The target is a transposase from Bacillaceae.

Target sequence: MMKRGERMKTTRACKINSITKEQTEALITLIRTFESAKRYSFNRLIEGENEKELIKKLQLKYLLNKRFCEDAVLRAQTILSSQKELLPV

Starting nanobody, numbered sequentially along the chain: EVQLVESGGGLVQPGGSLRLSCAASGFSLSYYDMSWVRQAPGKGLEWIGYIYFIGYTDYNPSLKSLVTISRDNSKNTLYLQMNSLRAEDTATYYCAREDIEGQELAYWGQGTTVTVSS

Folding the sequences together gives this model.
């Protein structure tokens, strides 16, 4: 999140902003971690790494649950498939 | 406040080596992916390489044999080692923090200038 776009106009807004801030920071951290895992996976798939082993690596290295790791690899595969159609060979 | 300060640039002879530093403050390198990029005079930006916060590195294939990215998390400092420098490596070198908040900007340092000349 940017440097906190918060508007404190009411007690209700204060309470929502406080909860929203903590939830926002956690979500941003998760998204950042996921984007890194996706980027890592994309480059490992270009190198020919096995999907099942890559999922295990992500779980260990990124401390993400298996479902997030599977999704990161799947999204990286989708991007790679799109780029293969554009590659000259 | 997030700050990145590059240093270590200067004049170097062709064939020489140089190590650039990027001191980070306001965040921990342990939690962010980082990159090195450069801009030669009159040219666009050219990425050099990337370091994942887990420590793994990827490089621009055209520069891979000439550069090494490393970091020291205890000093919160990122490094770029450059070897066998050529005149075409003359550029301003920047480190950047990758951020998910909009595609507009990673956080960038001010840059450090490397001149490769006899």
């Amino acid at each position: 999140m940017m440097k906190r776009g918060e508007r404190m106009k009411t007690t209700r807004a204060c309470k929502i902003n406080s909860i929203t801030k903590e939830q926002t920071e956690a979500l941003i951290t998760l998204i950042r971690t996921f984007e890194s895992a996706k980027r890592y996976s994309f480059n490992r798939l270009i190198e020919g790494e096995n999907e099942k082993e890559l999922i295990k690596k992500l779980q260990l290295k990124y401390l993400l649950n298996k479902r997030f790791c599977e999704d990161a690899v799947l999204r990286a595969q989708t991007i790679l498939s799109s780029q293969k159609e554009l590659l000259p060979v | 406040e997030v700050q990145l300060v590059e240093s270590g640039g200067g004049l170097v002879q062709p064939g020489g080596s140089l190590r650039l530093s990027c001191a980070a403050s306001g965040f921990s390198l342990s939690y962010y992916d980082m990159s090195w990029v450069r801009q030669a005079p009159g040219k666009g930006l050219e990425w050099i390489g990337y370091i994942y916060f887990i420590g793994y590195t990827d490089y621009n294939p055209s520069l891979k044999s000439l550069v090494t990215i490393s970091r020291d998390n205890s000093k919160n400092t990122l490094y770029l080692q450059m070897n066998s420098l050529r005149a075409e490596d003359t550029a301003t070198y920047y480190c950047a923090r990758e951020d998910i908040e909009g595609q507009e900007l990673a956080y960038w340092g001010q840059g450090t200038t490397v001149t490769v000349s006899s």

All structures and outcomes described here come from computation, and none has been measured in an experiment.

Problem: What does F53M, in the binder's CDR2 loop, do to the starting design?

Solution: The modelled interface improves greatly. Phe53 rests against the target's Thr33, Ser36 and Tyr62, and Met53 keeps these neighbours while also reaching Arg32. A flexible hydrophobic chain probably fits this helical surface better than a rigid ring. This variant becomes the parent, the design on which further replacements are made.

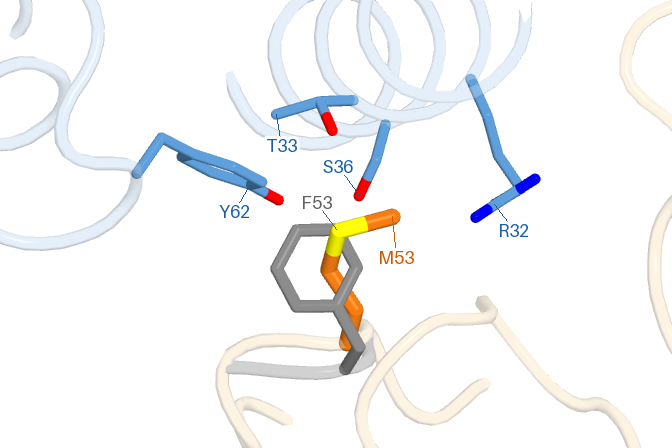
F53M, with the old side chain gray, the new one orange, and target Arg32, Thr33, Ser36 and Tyr62 blue. Only one of the repeated predictions is pictured each time, with dashes for its possible hydrogen bonds; the description keeps to bonds found in a majority of the models.

Problem: How does the neighbouring replacement I54Y fare?

Solution: The interface deteriorates sharply, so Ile54 stays. Both side chains lie against the target's Tyr40, Lys61 and Tyr62. Elsewhere, binder Asp33 now touches target Arg39, and binder Glu101 nears the like-charged target Glu35. The ring may be too bulky, but the contacts give no clear explanation.

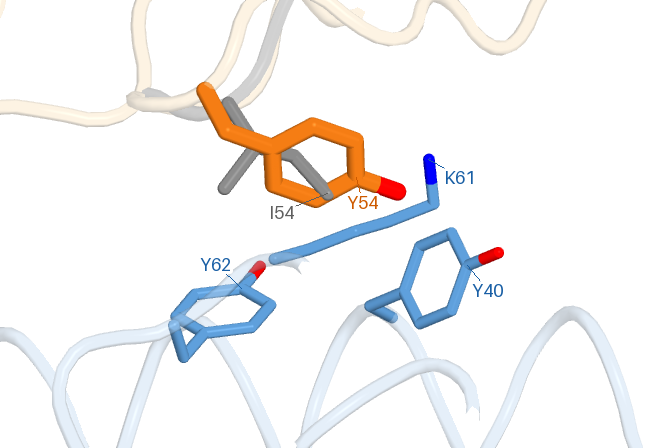
I54Y beside target Tyr40, Lys61 and Tyr62.

Problem: What follows from I100Q in CDR3?

Solution: A large deterioration follows. Ile100 leans on the target's Ile31 and Arg32, whereas Gln100 finds no lasting partner. A polar amide seems a poor substitute for hydrocarbon here.

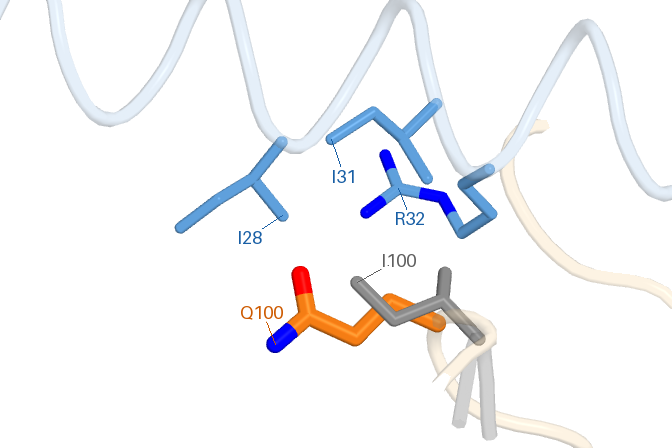
I100Q with target Ile28, Ile31 and Arg32.

Problem: What happens with Y52N in CDR2?

Solution: The modelled interface deteriorates severely. Tyr52 packs against the target's Arg39 and Tyr40 and hydrogen-bonds to Asn43. With Asn52, the binder cannot be placed reliably. Asparagine can form hydrogen bonds, but presumably lacks the necessary reach and surface.

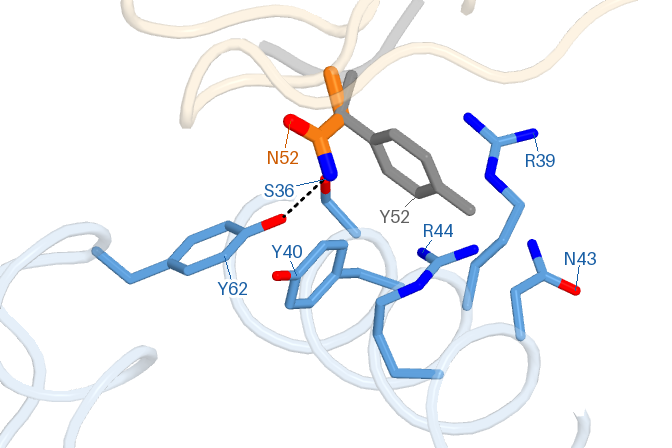
Y52N amid target residues including Arg39, Tyr40 and Asn43.

Problem: How does D58Q, in the same loop, compare with the parent?

Solution: It brings a steep deterioration. Asp58 hydrogen-bonds to the target's Asn43 and forms a salt bridge with Arg44, despite the like-charged Glu47 nearby. The variant's pose is uncertain, but the result suggests that the negative charge is worth that repulsion.

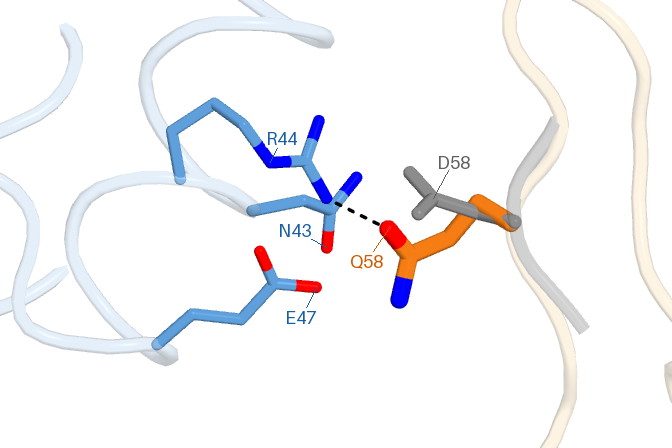
D58Q near target Asn43, Arg44 and Glu47.

Problem: What is the effect of T57I+E101T, spanning CDR2 and CDR3?

Solution: The interface improves, and both replacements enter the parent. Neither position touches the target steadily before or after, and binder Asp33 loses its salt bridge to target Arg39. The contacts therefore leave the gain unexplained, and neither replacement can be credited alone.

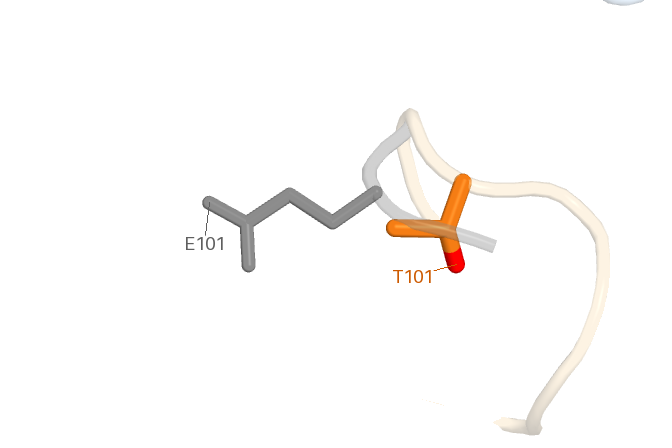
E101T, with no target residue close enough to draw.

Problem: What does Y52N do in this new parent?

Solution: Again the interface deteriorates greatly. Without the tyrosine that meets the target's Arg39, Tyr40 and Asn43, no dependable pose emerges. The previous step evidently does not compensate.

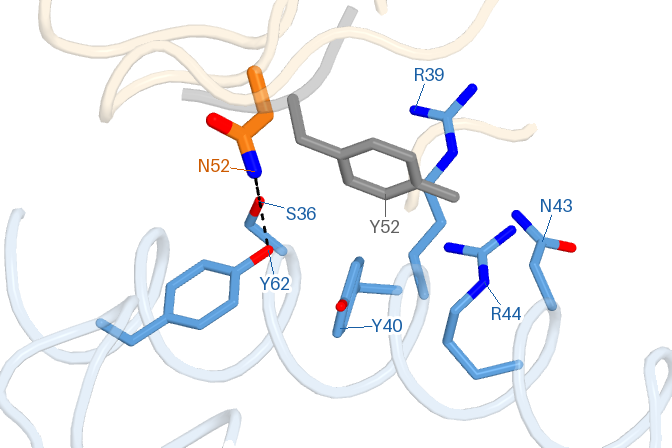
Y52N with surrounding target residues, among them Arg39, Tyr40 and Asn43.

Problem: How does the design respond to D58T?

Solution: Its interface deteriorates markedly. The pose shifts, and Thr58 hydrogen-bonds to the backbone of target Val89 in place of aspartate's links to Asn43 and Arg44. Binder Asp33 and Tyr50 gain polar contacts with target Arg39, but these apparently cannot offset the loss. Both neutral replacements point to a need for the carboxylate.

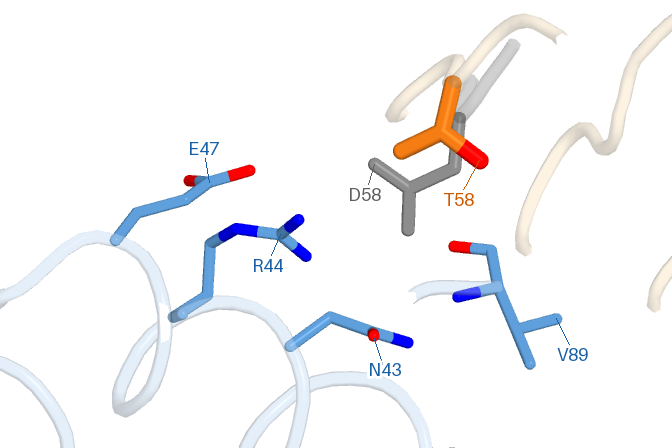
D58T with target Asn43, Arg44, Glu47 and Val89.

Problem: What comes of Y52Q?

Solution: The deterioration is large, and the binder has no trustworthy placement. Glutamine is longer than asparagine, yet seems no more able to replace tyrosine's packing against target Arg39 and Tyr40 and its bond to Asn43.

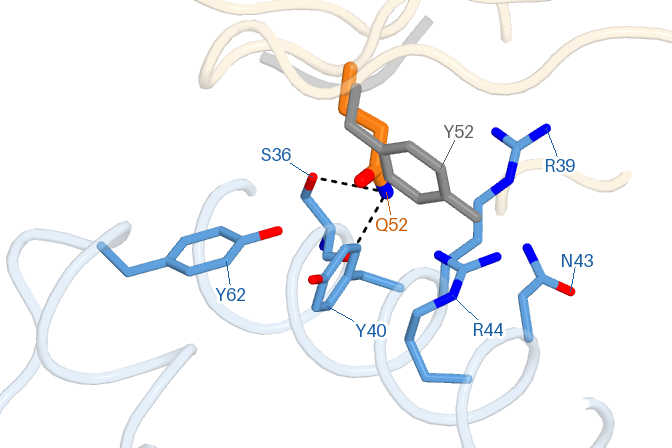
Y52Q among target residues including Arg39, Tyr40 and Asn43.

Problem: Does I54D help or hinder?

Solution: The modelled interface deteriorates heavily. Asp54 forms a salt bridge with the target's Lys61 but gives up isoleucine's contacts with Tyr40 and Tyr62. The binder shifts, and its Met53 leaves target Thr33. Taken with I54Y, this suggests a site suited to a medium-sized aliphatic group.

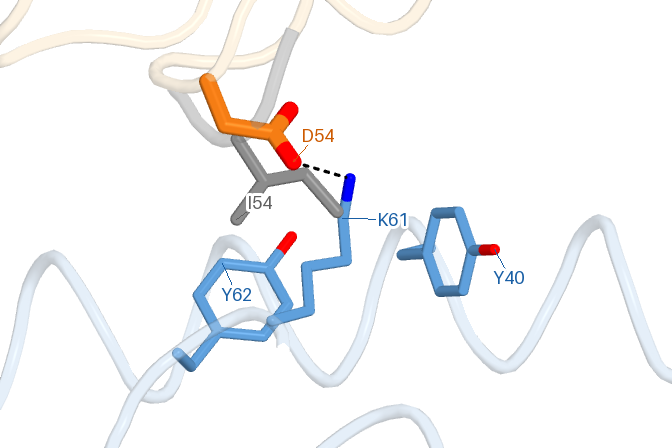
I54D next to target Tyr40, Lys61 and Tyr62.

Problem: What does Q103F in CDR3 change?

Solution: This step improves the interface and gives the new parent. Gln103 has no stable partner, while Phe103 settles against the target's Ile31, a natural hydrophobic pairing. Binder Thr101 now meets target Ile31 and Arg32, and binder Ile100 reaches target Ser36, where binder Asp33 loses its packing. The ring may help seat the whole loop.

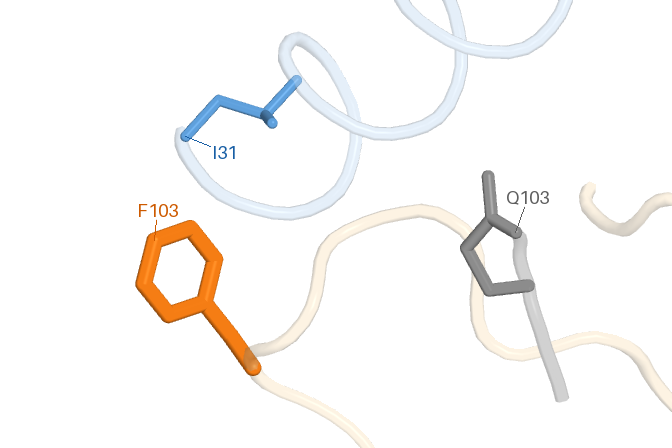
Q103F beside target Ile31, with the old binder laid onto the new pose.

Problem: How does T101D fare in that loop?

Solution: The interface deteriorates. Asp101 loses threonine's packing against the target's Ile31 and Arg32. Binder Glu104 also parts from target Ile28 and Arg32, and binder Ile100 from target Ser36. A carboxylate is probably costly to bury here, which could unsettle the loop.

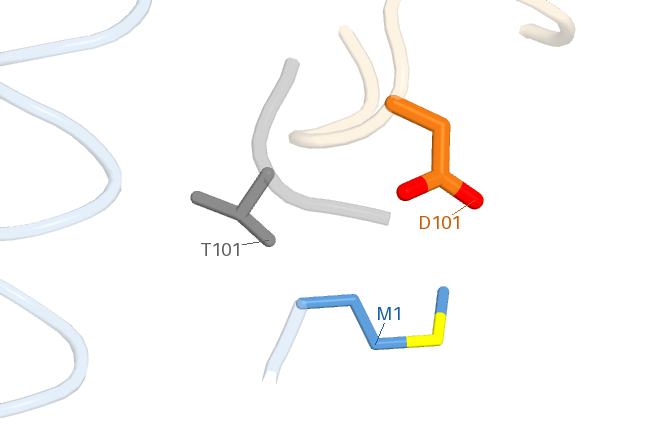
T101D with target Met1, the old binder laid onto the new pose.

Problem: What results from Y32D+Y52D, in CDR1 and CDR2?

Solution: A severe deterioration results, with no reliable pose. In the parent, Tyr32 lies against and hydrogen-bonds to target Arg32, while Tyr52 engages target Arg39, Tyr40 and Asn43. Opposite charge alone seems insufficient beside these arginines, although the share due to Y32D cannot be separated.

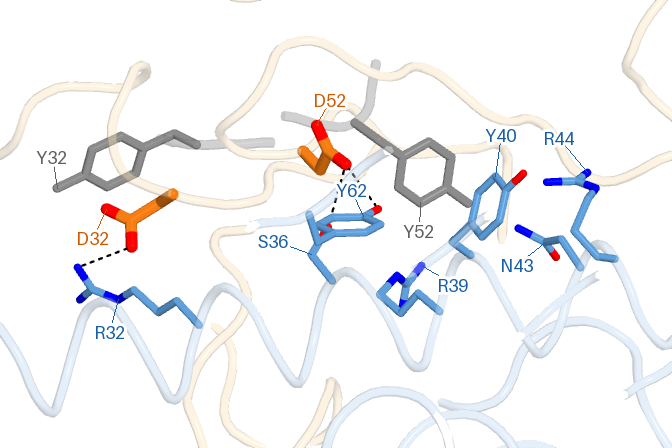
Y32D+Y52D with target residues including Arg32, Arg39, Tyr40 and Asn43.

Problem: What is the effect of Y50Q in CDR2?

Solution: The modelled interface deteriorates. Tyr50 presses against the target's Arg39, which Gln50 only grazes. Binder Asp33 regains its salt bridge to that arginine, but binder Tyr32 loses its hydrogen bond, and Ile100 and Thr101 lose some packing. The broad ring likely supports the arginine better.

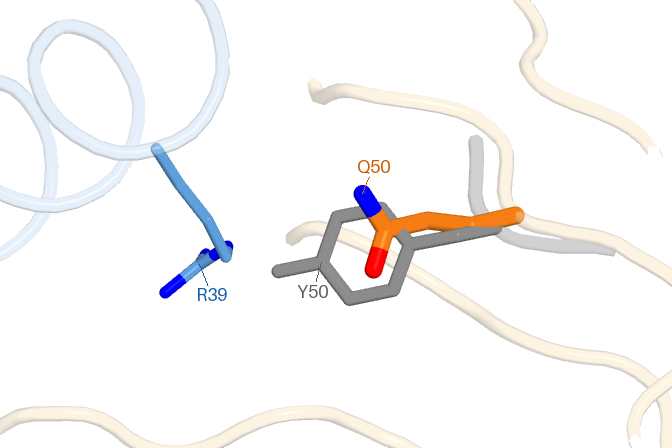
Y50Q beside target Arg39.

Problem: How does Y52M compare with the parent?

Solution: Here the interface deteriorates sharply. Met52 preserves the packing against target Arg39 and Tyr40 but loses the hydrogen bond to Asn43. Binder Asp33 gains contacts while CDR3 sheds some. Hydrophobic bulk alone appears inadequate, so tyrosine's hydroxyl, its ring or both probably matter.

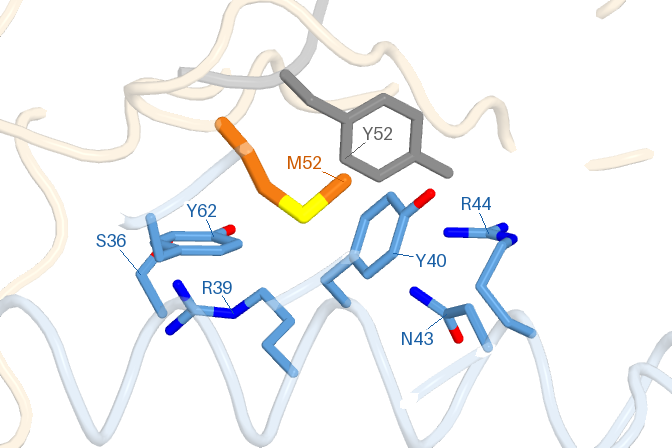
Y52M facing target residues including Arg39, Tyr40 and Asn43.

Problem: What happens with Y50R+M53F?

Solution: The pair makes the interface deteriorate greatly. Arg50 still touches the target's Arg39 but sets one positive charge beside another, and Phe53 lacks methionine's reach to target Arg32. Binder Asp33 and Asp99 gain polar links to target Arg39, while Ile100 and Thr101 lose some packing. Both replacements plausibly contribute, but this step does not separate them.

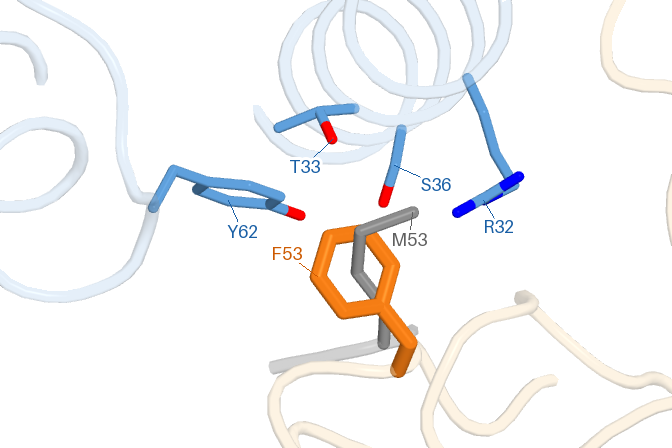
M53F with target Arg32, Thr33, Ser36 and Tyr62.

The best design overall carries F53M+T57I+E101T+Q103F. Its interface is confidently predicted and ranks far above that of the starting nanobody.

Final sequence: EVQLVESGGGLVQPGGSLRLSCAASGFSLSYYDMSWVRQAPGKGLEWIGYIYMIGYIDYNPSLKSLVTISRDNSKNTLYLQMNSLRAEDTATYYCAREDITGFELAYWGQGTTVTVSS

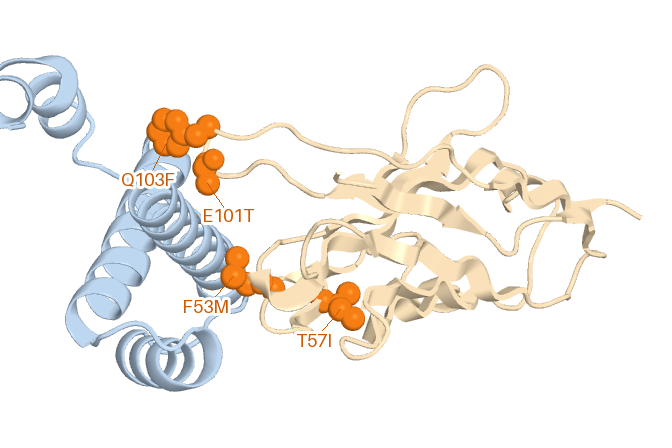
The final complex, with the target pale blue, the binder pale orange and side chains that differ from the start as orange spheres.

The predictions favor a binder that covers the target's helices with a closely fitted CDR2. Tyr52 combines packing against target Arg39 and Tyr40 with a hydrogen bond to Asn43, and no replacement tried matches it. Around it, the preferred binder side chains are an aromatic ring at 50, flexible methionine at 53, aliphatic isoleucine at 54, and aspartate at 58 to pair with target Arg44.

In CDR3, the models favor hydrophobic residues at 100 and 103 and neutral threonine at 101, gathered around target Ile31 and Arg32. Binder Tyr31, Tyr32 and Glu104 also engage that arginine, and binder Tyr56 rests on target Tyr40 and Arg44, though none of these is tested alone.

The predictions disfavor trading packing side chains for amides or acids, even beside a positive target residue. They also argue against tyrosine at 54, a neutral residue at 58 and, less certainly, a positive charge facing target Arg39.